# A nanobody against a streptococcal DUF4176 domain-containing protein

The target is a DUF4176 domain-containing protein from Streptococcus.

Target sequence: MTNEEYLQEIEQYIIQLKQYKEESKTLAAGMIGENFTQDEMFFVSALNRRVQFIDGIIVLLRERNLTCAGVLVRTQLDNLMRVFAAFISKDRQKFVDDYLKGKAIRNMLDVDDNKMTDVYLKGRISEYYPEIDEIYNRSSGYVHLSSVAFHETFWSDGENSLQFAIGFPPREELNIILIESAEVFCYFTKAEFDLFQKVSDSKSDFDKRLN

Starting nanobody, numbered sequentially: QVQLVESGGGLVQAGGSLRLSCAASGRTSDINPMGWFRQAPGKEREIVGAINILIDVTYYADSVRGRVTISRDYAQNTVYLQMNSLKPEDTAVYYCAATTLFSLYGFVRTGEADYWGQGTQVTVSS

This is the structural model for those sequences.
Amino acid sequence: MTNEEYLQEIEQYIIQLKQYKEESKTLAAGMIGENFTQDEMFFVSALNRRVQFIDGIIVLLRERNLTCAGVLVRTQLDNLMRVFAAFISKDRQKFVDDYLKGKAIRNMLDVDDNKMTDVYLKGRISEYYPEIDEIYNRSSGYVHLSSVAFHETFWSDGENSLQFAIGFPPREELNIILIESAEVFCYFTKAEFDLFQKVSDSKSDFDKRLN
Amino acid sequence: QVQLVESGGGLVQAGGSLRLSCAASGRTSDINPMGWFRQAPGKEREIVGAINILIDVTYYADSVRGRVTISRDYAQNTVYLQMNSLKPEDTAVYYCAATTLFSLYGFVRTGEADYWGQGTQVTVSS
């Protein structure tokens, strides 16, 4: 994929990301317009965090910064998992209070009295978003920091010579990995938004869905 | 498992418009992306456009970019191809296709799909 083709295709993802940003602002405004609770403050802060990550990845995708884009993809997954943990927690107000005091989520309990370890949460979220493991596992081969950093730096020109670049954007051969990184980021962003809408509609309905 | 049924093909004058529909039925929960391909007489099948239905991101081939739009009806599991400013070279059989790759650009690059419609003829006269 040439750099020109990349710039044309990446704009579709940037347009979608800007729409997600506006949807996040609208949802946050709706939460503030109701009785404002401590757990709603937690969710509004999570919405603001995702807006900041959206702004960040747009810059990185335009600059073709593959290494840093991969970091934001992983961090967006971590944001999704944290929000999901809050939604399935046994007592959401206690969850938020313990979280703000620095308690690790892996030591907190869900509605079934299970500790919310990373492995447990990954299993539970796949019940609602079955494609999430497939999307993450497929993309992690493209955005894994150690492999990406090596292939950005060194390559073969087919003439028995090693080529290298330091401090430059990736080769055009890596543009497809940037596109796929943007797609994965959009997916995690959409899944997180869906969770926020379900909480905005009803906490009771969300608890019933988990059972 | 999944059935794809195209409709909306026909004869149209150059400069005209057509809207193709693809209705998906069966076990549709796992299909993504969906898209449109075309095959003109004596030519290879080529992608027209595709949509990742989970994130609403679209791709369009350069030959049709700016003249076509892909949209969907969430309630009816239907994907549409709106074609405007039609040219005689747009004459082809148009196929709806779908896959379980969950990767828009993977679908676009390979041109391979798990499910295909039977096709609908579009004829653009000068």
């Amino acid at each position: 994929m040439t750099n020109e083709e990349y710039l044309q295709e990446i704009e579709q993802y940037i347009i979608q990301l800007k729409q997600y940003k506006e949807e996040s602002k609208t949802l946050a405004a709706g939460m503030i317009g109701e009785n404002f609770t401590q757990d709603e403050m937690f969710f509004v802060s999570a919405l603001n965090r995702r807006v900041q990550f959206i702004d960040g990845i747009i810059v990185l995708l335009r600059e073709r910064n593959l290494t840093c884009a991969g970091v934001l993809v992983r961090t967006q997954l971590d944001n999704l998992m944290r929000v999901f943990a809050a939604f399935i927690s046994k007592d959401r107000q206690k969850f938020v209070d313990d979280y703000l005091k620095g308690k690790a989520i892996r030591n907190m309990l869900d509605v079934d009295d299970n500790k919310m370890t990373d492995v447990y949460l990954k299993g539970r979220i796949s019940e609602y978003y079955p494609e999430i493991d497939e999307i993450y596992n497929r993309s992690s081969g493209y955005v894994h920091l150690s492999s990406v950093a090596f292939h950005e730096t060194f390559w073969s020109d087919g003439e028995n010579s090693l080529q290298f670049a330091i401090g430059f954007p990736p080769r055009e051969e890596l543009n497809i990995i940037l596109i796929e990184s943007a797609e994965v980021f959009c997916y995690f962003t959409k899944a997180e938004f869906d969770l926020f809408q379900k909480v905005s509609d009803s906490k009771s309905d969300f608890d019933k869905r988990l059972n | 498992q999944v059935q794809l049924v195209e409709s909306g093909g026909g004869l149209v004058q150059a400069g005209g418009s057509l809207r193709l529909s693809c209705a998906a039925s069966g076990r549709t929960s796992d299909i993504n992306p969906m898209g449109w391909f075309r095959q003109a007489p004596g030519k290879e099948r080529e992608i027209v456009g595709a949509i990742n239905i989970l994130i609403d991101v679209t791709y369009y081939a350069d030959s049709v970019r700016g003249r076509v739009t892909i949209s969907r009806d969430y309630a009816q599991n239907t994907v549409y191809l709106q074609m405007n400013s039609l040219k005689p070279e747009d004459t082809a059989v148009y196929y709806c296709a779908a896959t379980t790759l969950f990767s828009l650009y993977g679908f676009v690059r390979t041109g391979e799909a798990d499910y295909w419609g039977q096709g609908t003829q579009v004829t653009v006269s000068s």

All structures and binding changes here are computed predictions, unconfirmed by measurement.

## CDR2 and its neighbours on the target helices

The first candidate carries N52R and Y59R, both in CDR2. The computed result is much weaker binding than the starting design, our current lead. Binder N52 originally hydrogen-bonds to target E183, and Y59 rests against target E9. Arginines might seem suited to these glutamates, but no reliable bound arrangement emerges, suggesting that opposite charge alone is insufficient.

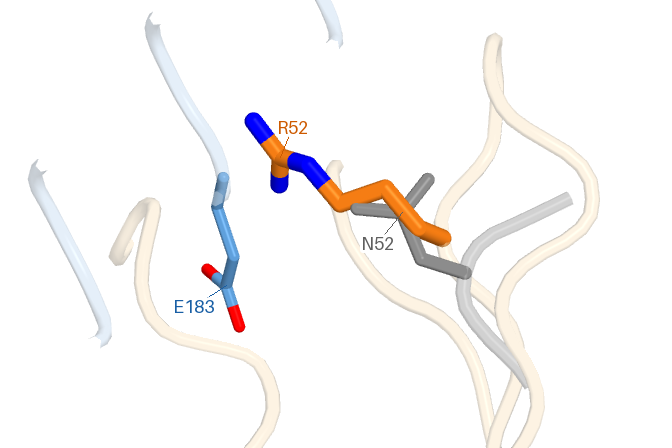
N52R beside target E183, with the old side chain gray, the new one orange and target residues blue. These views use one predicted model apiece and draw its polar contacts as dashes; the description keeps to bonds found in a majority of the models.

Put simply, I53S, I55V and V57L are predicted to make the binder stick far less tightly. In the current lead, I53 has no stable partner, while V57 touches target Y13 and Q16. Binder I55 lies against target E183, C186 and Y187, its backbone hydrogen-bonded to Y20. This candidate cannot be placed confidently, so the cause is unresolved.

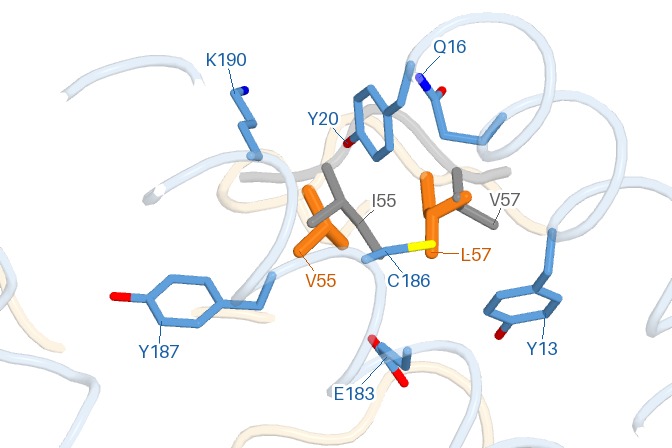
I55V and V57L with target Y13, Q16, Y20, C186 and Y187.

If L54V, D56N and Y105K are introduced, binding is expected to weaken sharply. Binder L54 normally meets target E131 and Y187, D56 grazes target Q16, and Y105 in CDR3 covers target M1, I176 and I179. Lost packing is plausible, but the new contacts are uncertain.

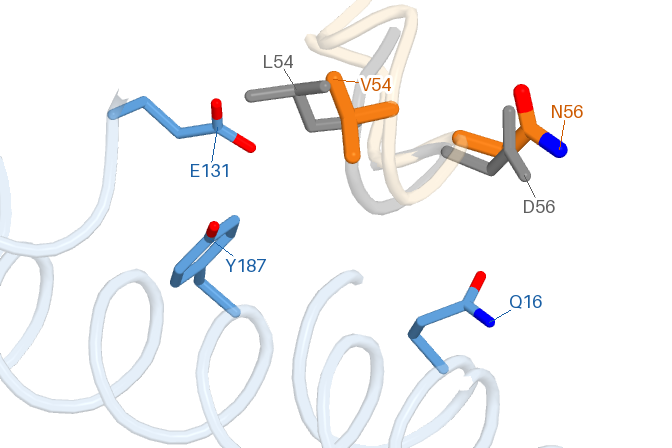
L54V and D56N overlaid on the current lead's pose, near target Q16, E131 and Y187.

Introduced together, N52D and Y59P are a large predicted setback, with no dependable complex. Aspartate would put a negative charge beside target E183, while proline removes the aromatic ring at target E9 and may distort the binder's strand.

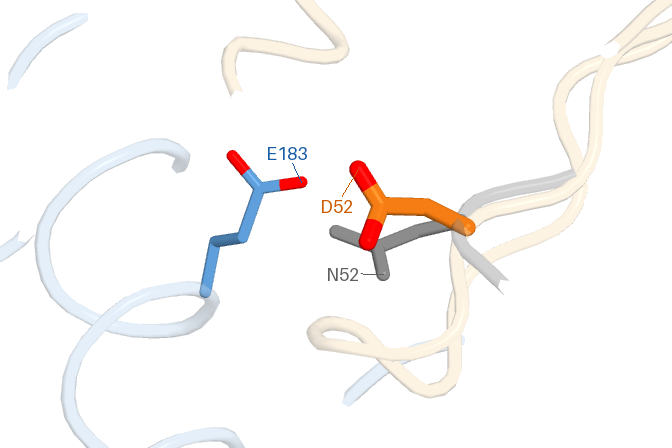
N52D overlaid on the current lead's pose, beside target E183.

Set against the current lead, the I55Y, T58I and Y105R candidate is far inferior in modelled binding. It puts a bulky ring where I55 meets target C186 and Y187, removes a hydroxyl near target Q12, and adds charge near target I179. Without a trustworthy placement, no single replacement can be blamed.

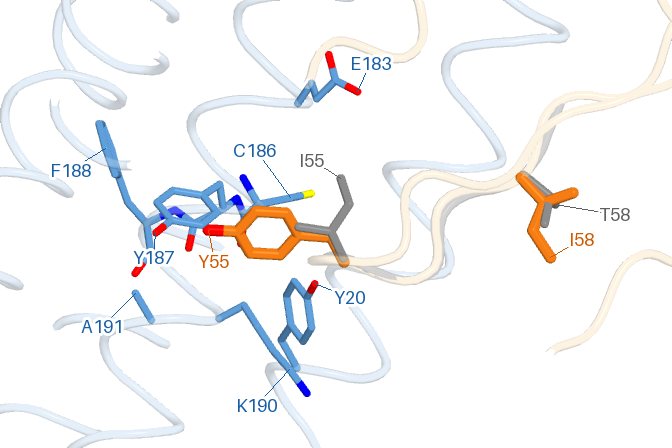
I55Y and T58I overlaid on the current lead's pose, with target Y20, C186, Y187 and K190.

There is reason to expect that N52D with F102L makes binding much weaker. Binder F102, in CDR3, lies against target E131 and I135, where leucine would offer less surface. The new geometry is unresolved, but a second loss involving N52D fits repulsion from target E183.

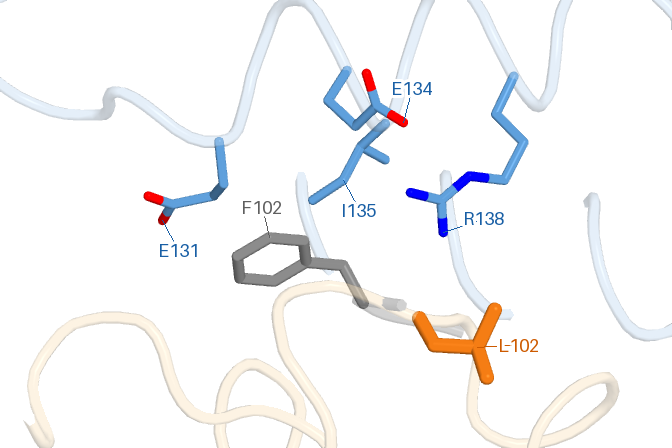
F102L overlaid on the current lead's pose, near target E131, E134, I135 and R138.

For L54H with S103D, the computation gives much weaker binding and no convincing pose. Histidine makes the contact with target E131 and Y187 more polar. Binder S103 only brushes target R138, E180 and E183, and those two acids may repel an aspartate.

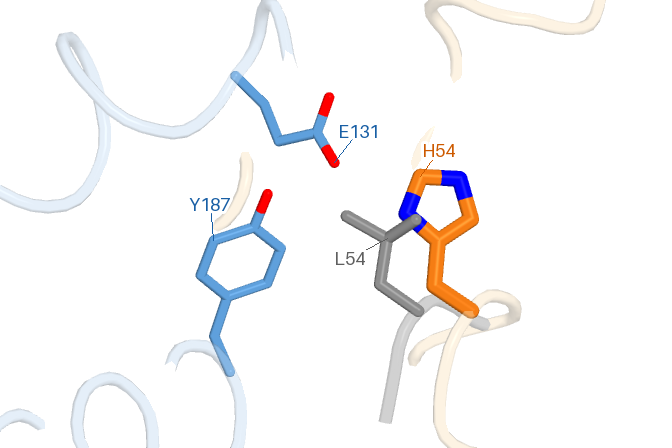
L54H overlaid on the current lead's pose, beside target E131 and Y187.

In short, T28M with I55V is predicted to loosen the binder's hold greatly. Binder T28, in CDR1, makes no lasting contact, so suspicion falls on the change facing target C186 and Y187. Still, this candidate has no reliable placement, and neither replacement is tested alone.

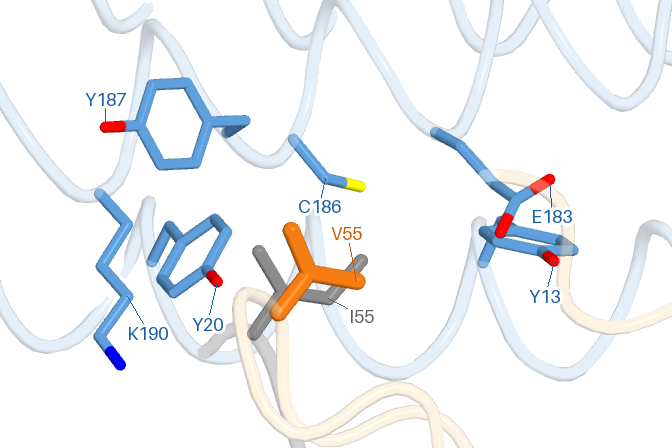
I55V with target Y13, Y20, E183, C186 and Y187.

## CDR3 and binder position 55

If Y59F and S103F are introduced, predicted binding improves greatly, and this candidate becomes the current lead. Binder F59 keeps the contact with target E9 without a hydroxyl. F103 settles against target R138, E180 and V184, a surface that serine hardly reaches, and binder Y105 gains a hydrogen bond to target E9. The added packing is a likely contributor, though not isolated: even charged side chains have carbon stems that a ring can rest on.

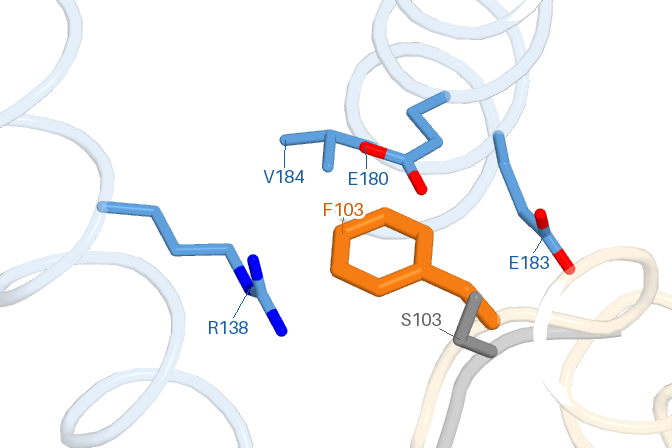
S103F with target R138, E180, E183 and V184.

Introduced into this binder, I55T, Y105R and G106E are a predicted improvement, and all three carry forward. R105 swaps tyrosine's hydrogen bond to target E9 for a salt bridge, losing target Y13 but still touching M1, I176 and I179. E106 forms a salt bridge with target R138, where glycine had no partner. T55 gives up target Y13 and E183, keeps C186 and Y187, and restores the backbone bond to Y20. Binder V57 also gains target C186, and T58 and Y60 engage target Q12, although framework R65 loses its bridge to target E9. Y105R appeared in an earlier setback, so its company evidently matters.

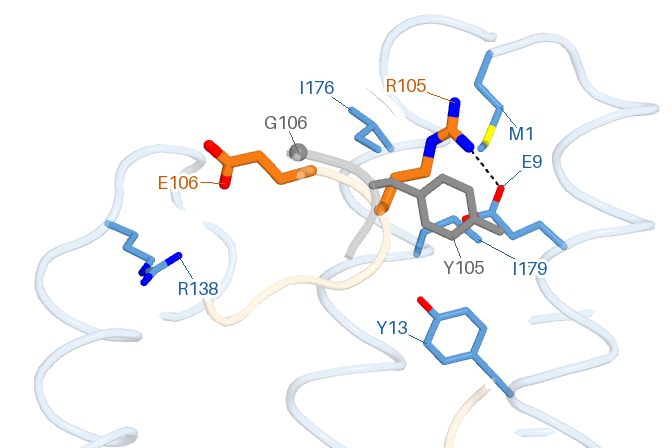
Y105R and G106E with target M1, E9, R138, I176 and I179.

Compared with the current lead, the T55N and T100S candidate has far inferior predicted binding. N55 keeps threonine's contacts and adds a hydrogen bond to the backbone of target E183, while binder position 100 stays out of steady contact. Binder E106 comes near target E180, a possible repulsion, but the contacts do not clearly explain so large a loss.

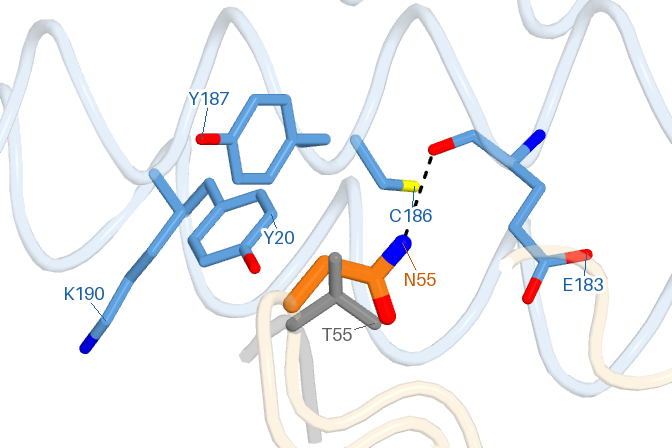
T55N with target Y20, E183, C186 and Y187.

We can expect L54Y, F103K and L104N to make binding much weaker. They enlarge the side chain at target E131 and Y187, remove the ring against target V184, and alter the residue whose backbone bonds to target E183. No credible pose results, perhaps because packing is disturbed in several places.

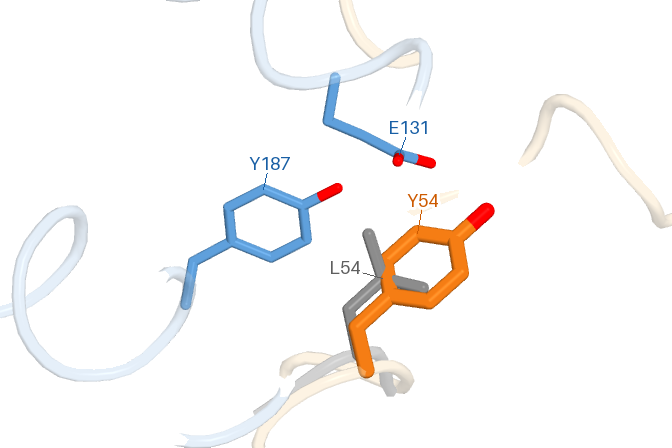
L54Y overlaid on the current lead's pose, beside target E131 and Y187.

## CDR3 between target E134 and E9

The computed effect of L101K with R105S is weaker binding. Binder position 101 merely exchanges a glancing contact with target R138 for one with E134. S105 hydrogen-bonds to target E183 but gives up arginine's packing and its bridge to target E9. Binder N52, D56 and T58 also lose polar links to target E183, K190 and Q12, respectively. The new bonds apparently cannot repay these losses.

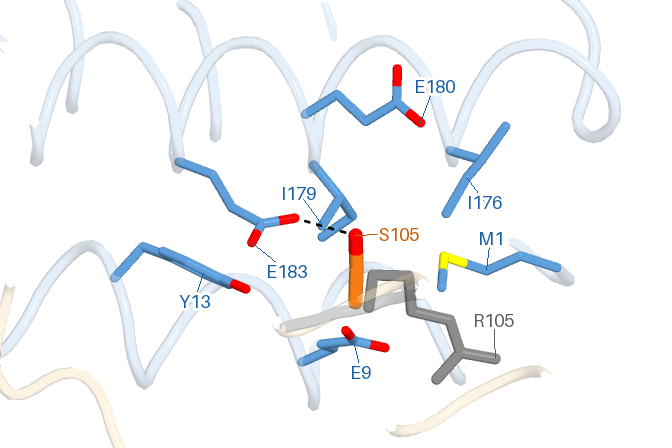
R105S with target M1, E9, I176, I179 and E183.

Put simply, P33I with L101R makes the modelled binder stick more tightly, and both join the current lead. Position 33, in CDR1, has no steady target contact before or after, and R101 only skims target E134. However, binder F102 gains a backbone hydrogen bond to target E134, while F103 leaves target E183 and E106 approaches target E180. The benefit may be indirect, through loop positioning.

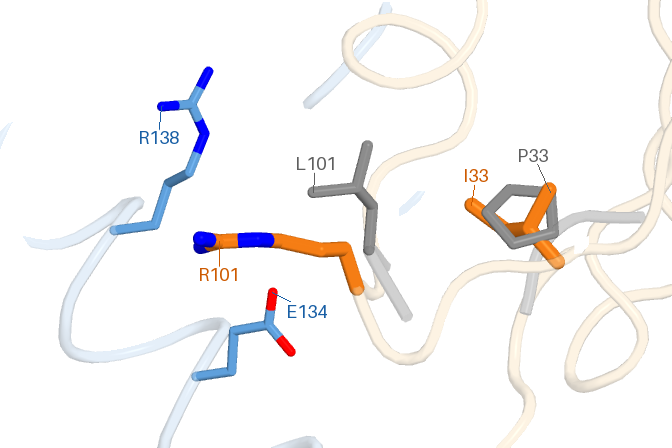
L101R and P33I with target E134 and R138.

## Polar contacts across CDR2 and CDR3

If N52P and T58Q are introduced, binding is predicted to weaken greatly. Proline cannot donate asparagine's hydrogen bond to target E183, and Q58 loses threonine's bond to target Q12. Despite new contacts from binder D56 and R105, its T55, V57 and F59 lose their links to target Y20, C186 and E9, suggesting that much of CDR2 shifts.

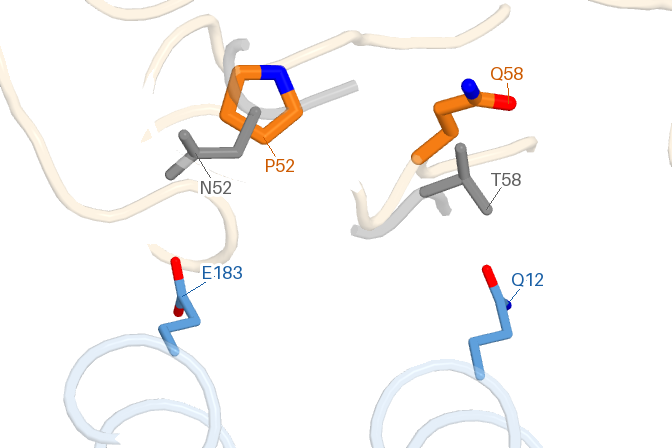
T58Q and N52P with target Q12 and E183.

Introduced together, F59K, F102Y and R105N are a setback for predicted binding. K59 gains a salt bridge to target E9, and Y102 keeps much of the ring's packing while its backbone bond moves from target E134 to Y187. N105 touches only target I176, losing M1, I179 and the bridge to E9. As with serine, shortening binder position 105 may cost more than the other contacts return.

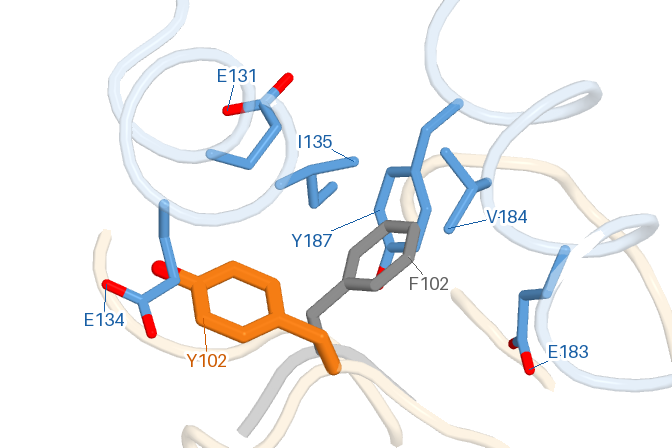
F102Y with target E131, E134, I135, E183 and Y187.

## The whole interface

The best design carries P33I, I55T, Y59F, L101R, S103F, Y105R and G106E. It is predicted to bind far better than the start, with a confidently modelled interface.

Final sequence: QVQLVESGGGLVQAGGSLRLSCAASGRTSDINIMGWFRQAPGKEREIVGAINILTDVTFYADSVRGRVTISRDYAQNTVYLQMNSLKPEDTAVYYCAATTRFFLREFVRTGEADYWGQGTQVTVSS

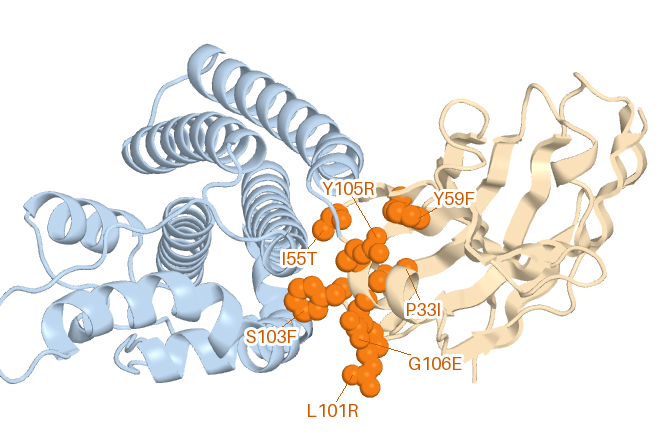
The final complex, with the target pale blue, the binder pale orange and changed side chains as orange spheres.

In CDR3, the predictions favor aromatic rings at 102, against target E131, I135 and Y187, and at 103, against target R138, E180 and V184. They also favor the backbone bond from L104 to target E183, a long positive side chain at 105 reaching target E9, and an acid at 106 facing target R138. Binder I33 and R101 may help indirectly.

In CDR2, they favor N52 and T58 as hydrogen-bond partners for target E183 and Q12, with leucine at 54, compact threonine at 55, valine at 57 and a ring at 59.

They disfavor acids at binder positions 52 and 103, prolines in CDR2 and short polar residues at 105. Because every candidate combines replacements, each of these preferences remains an inference.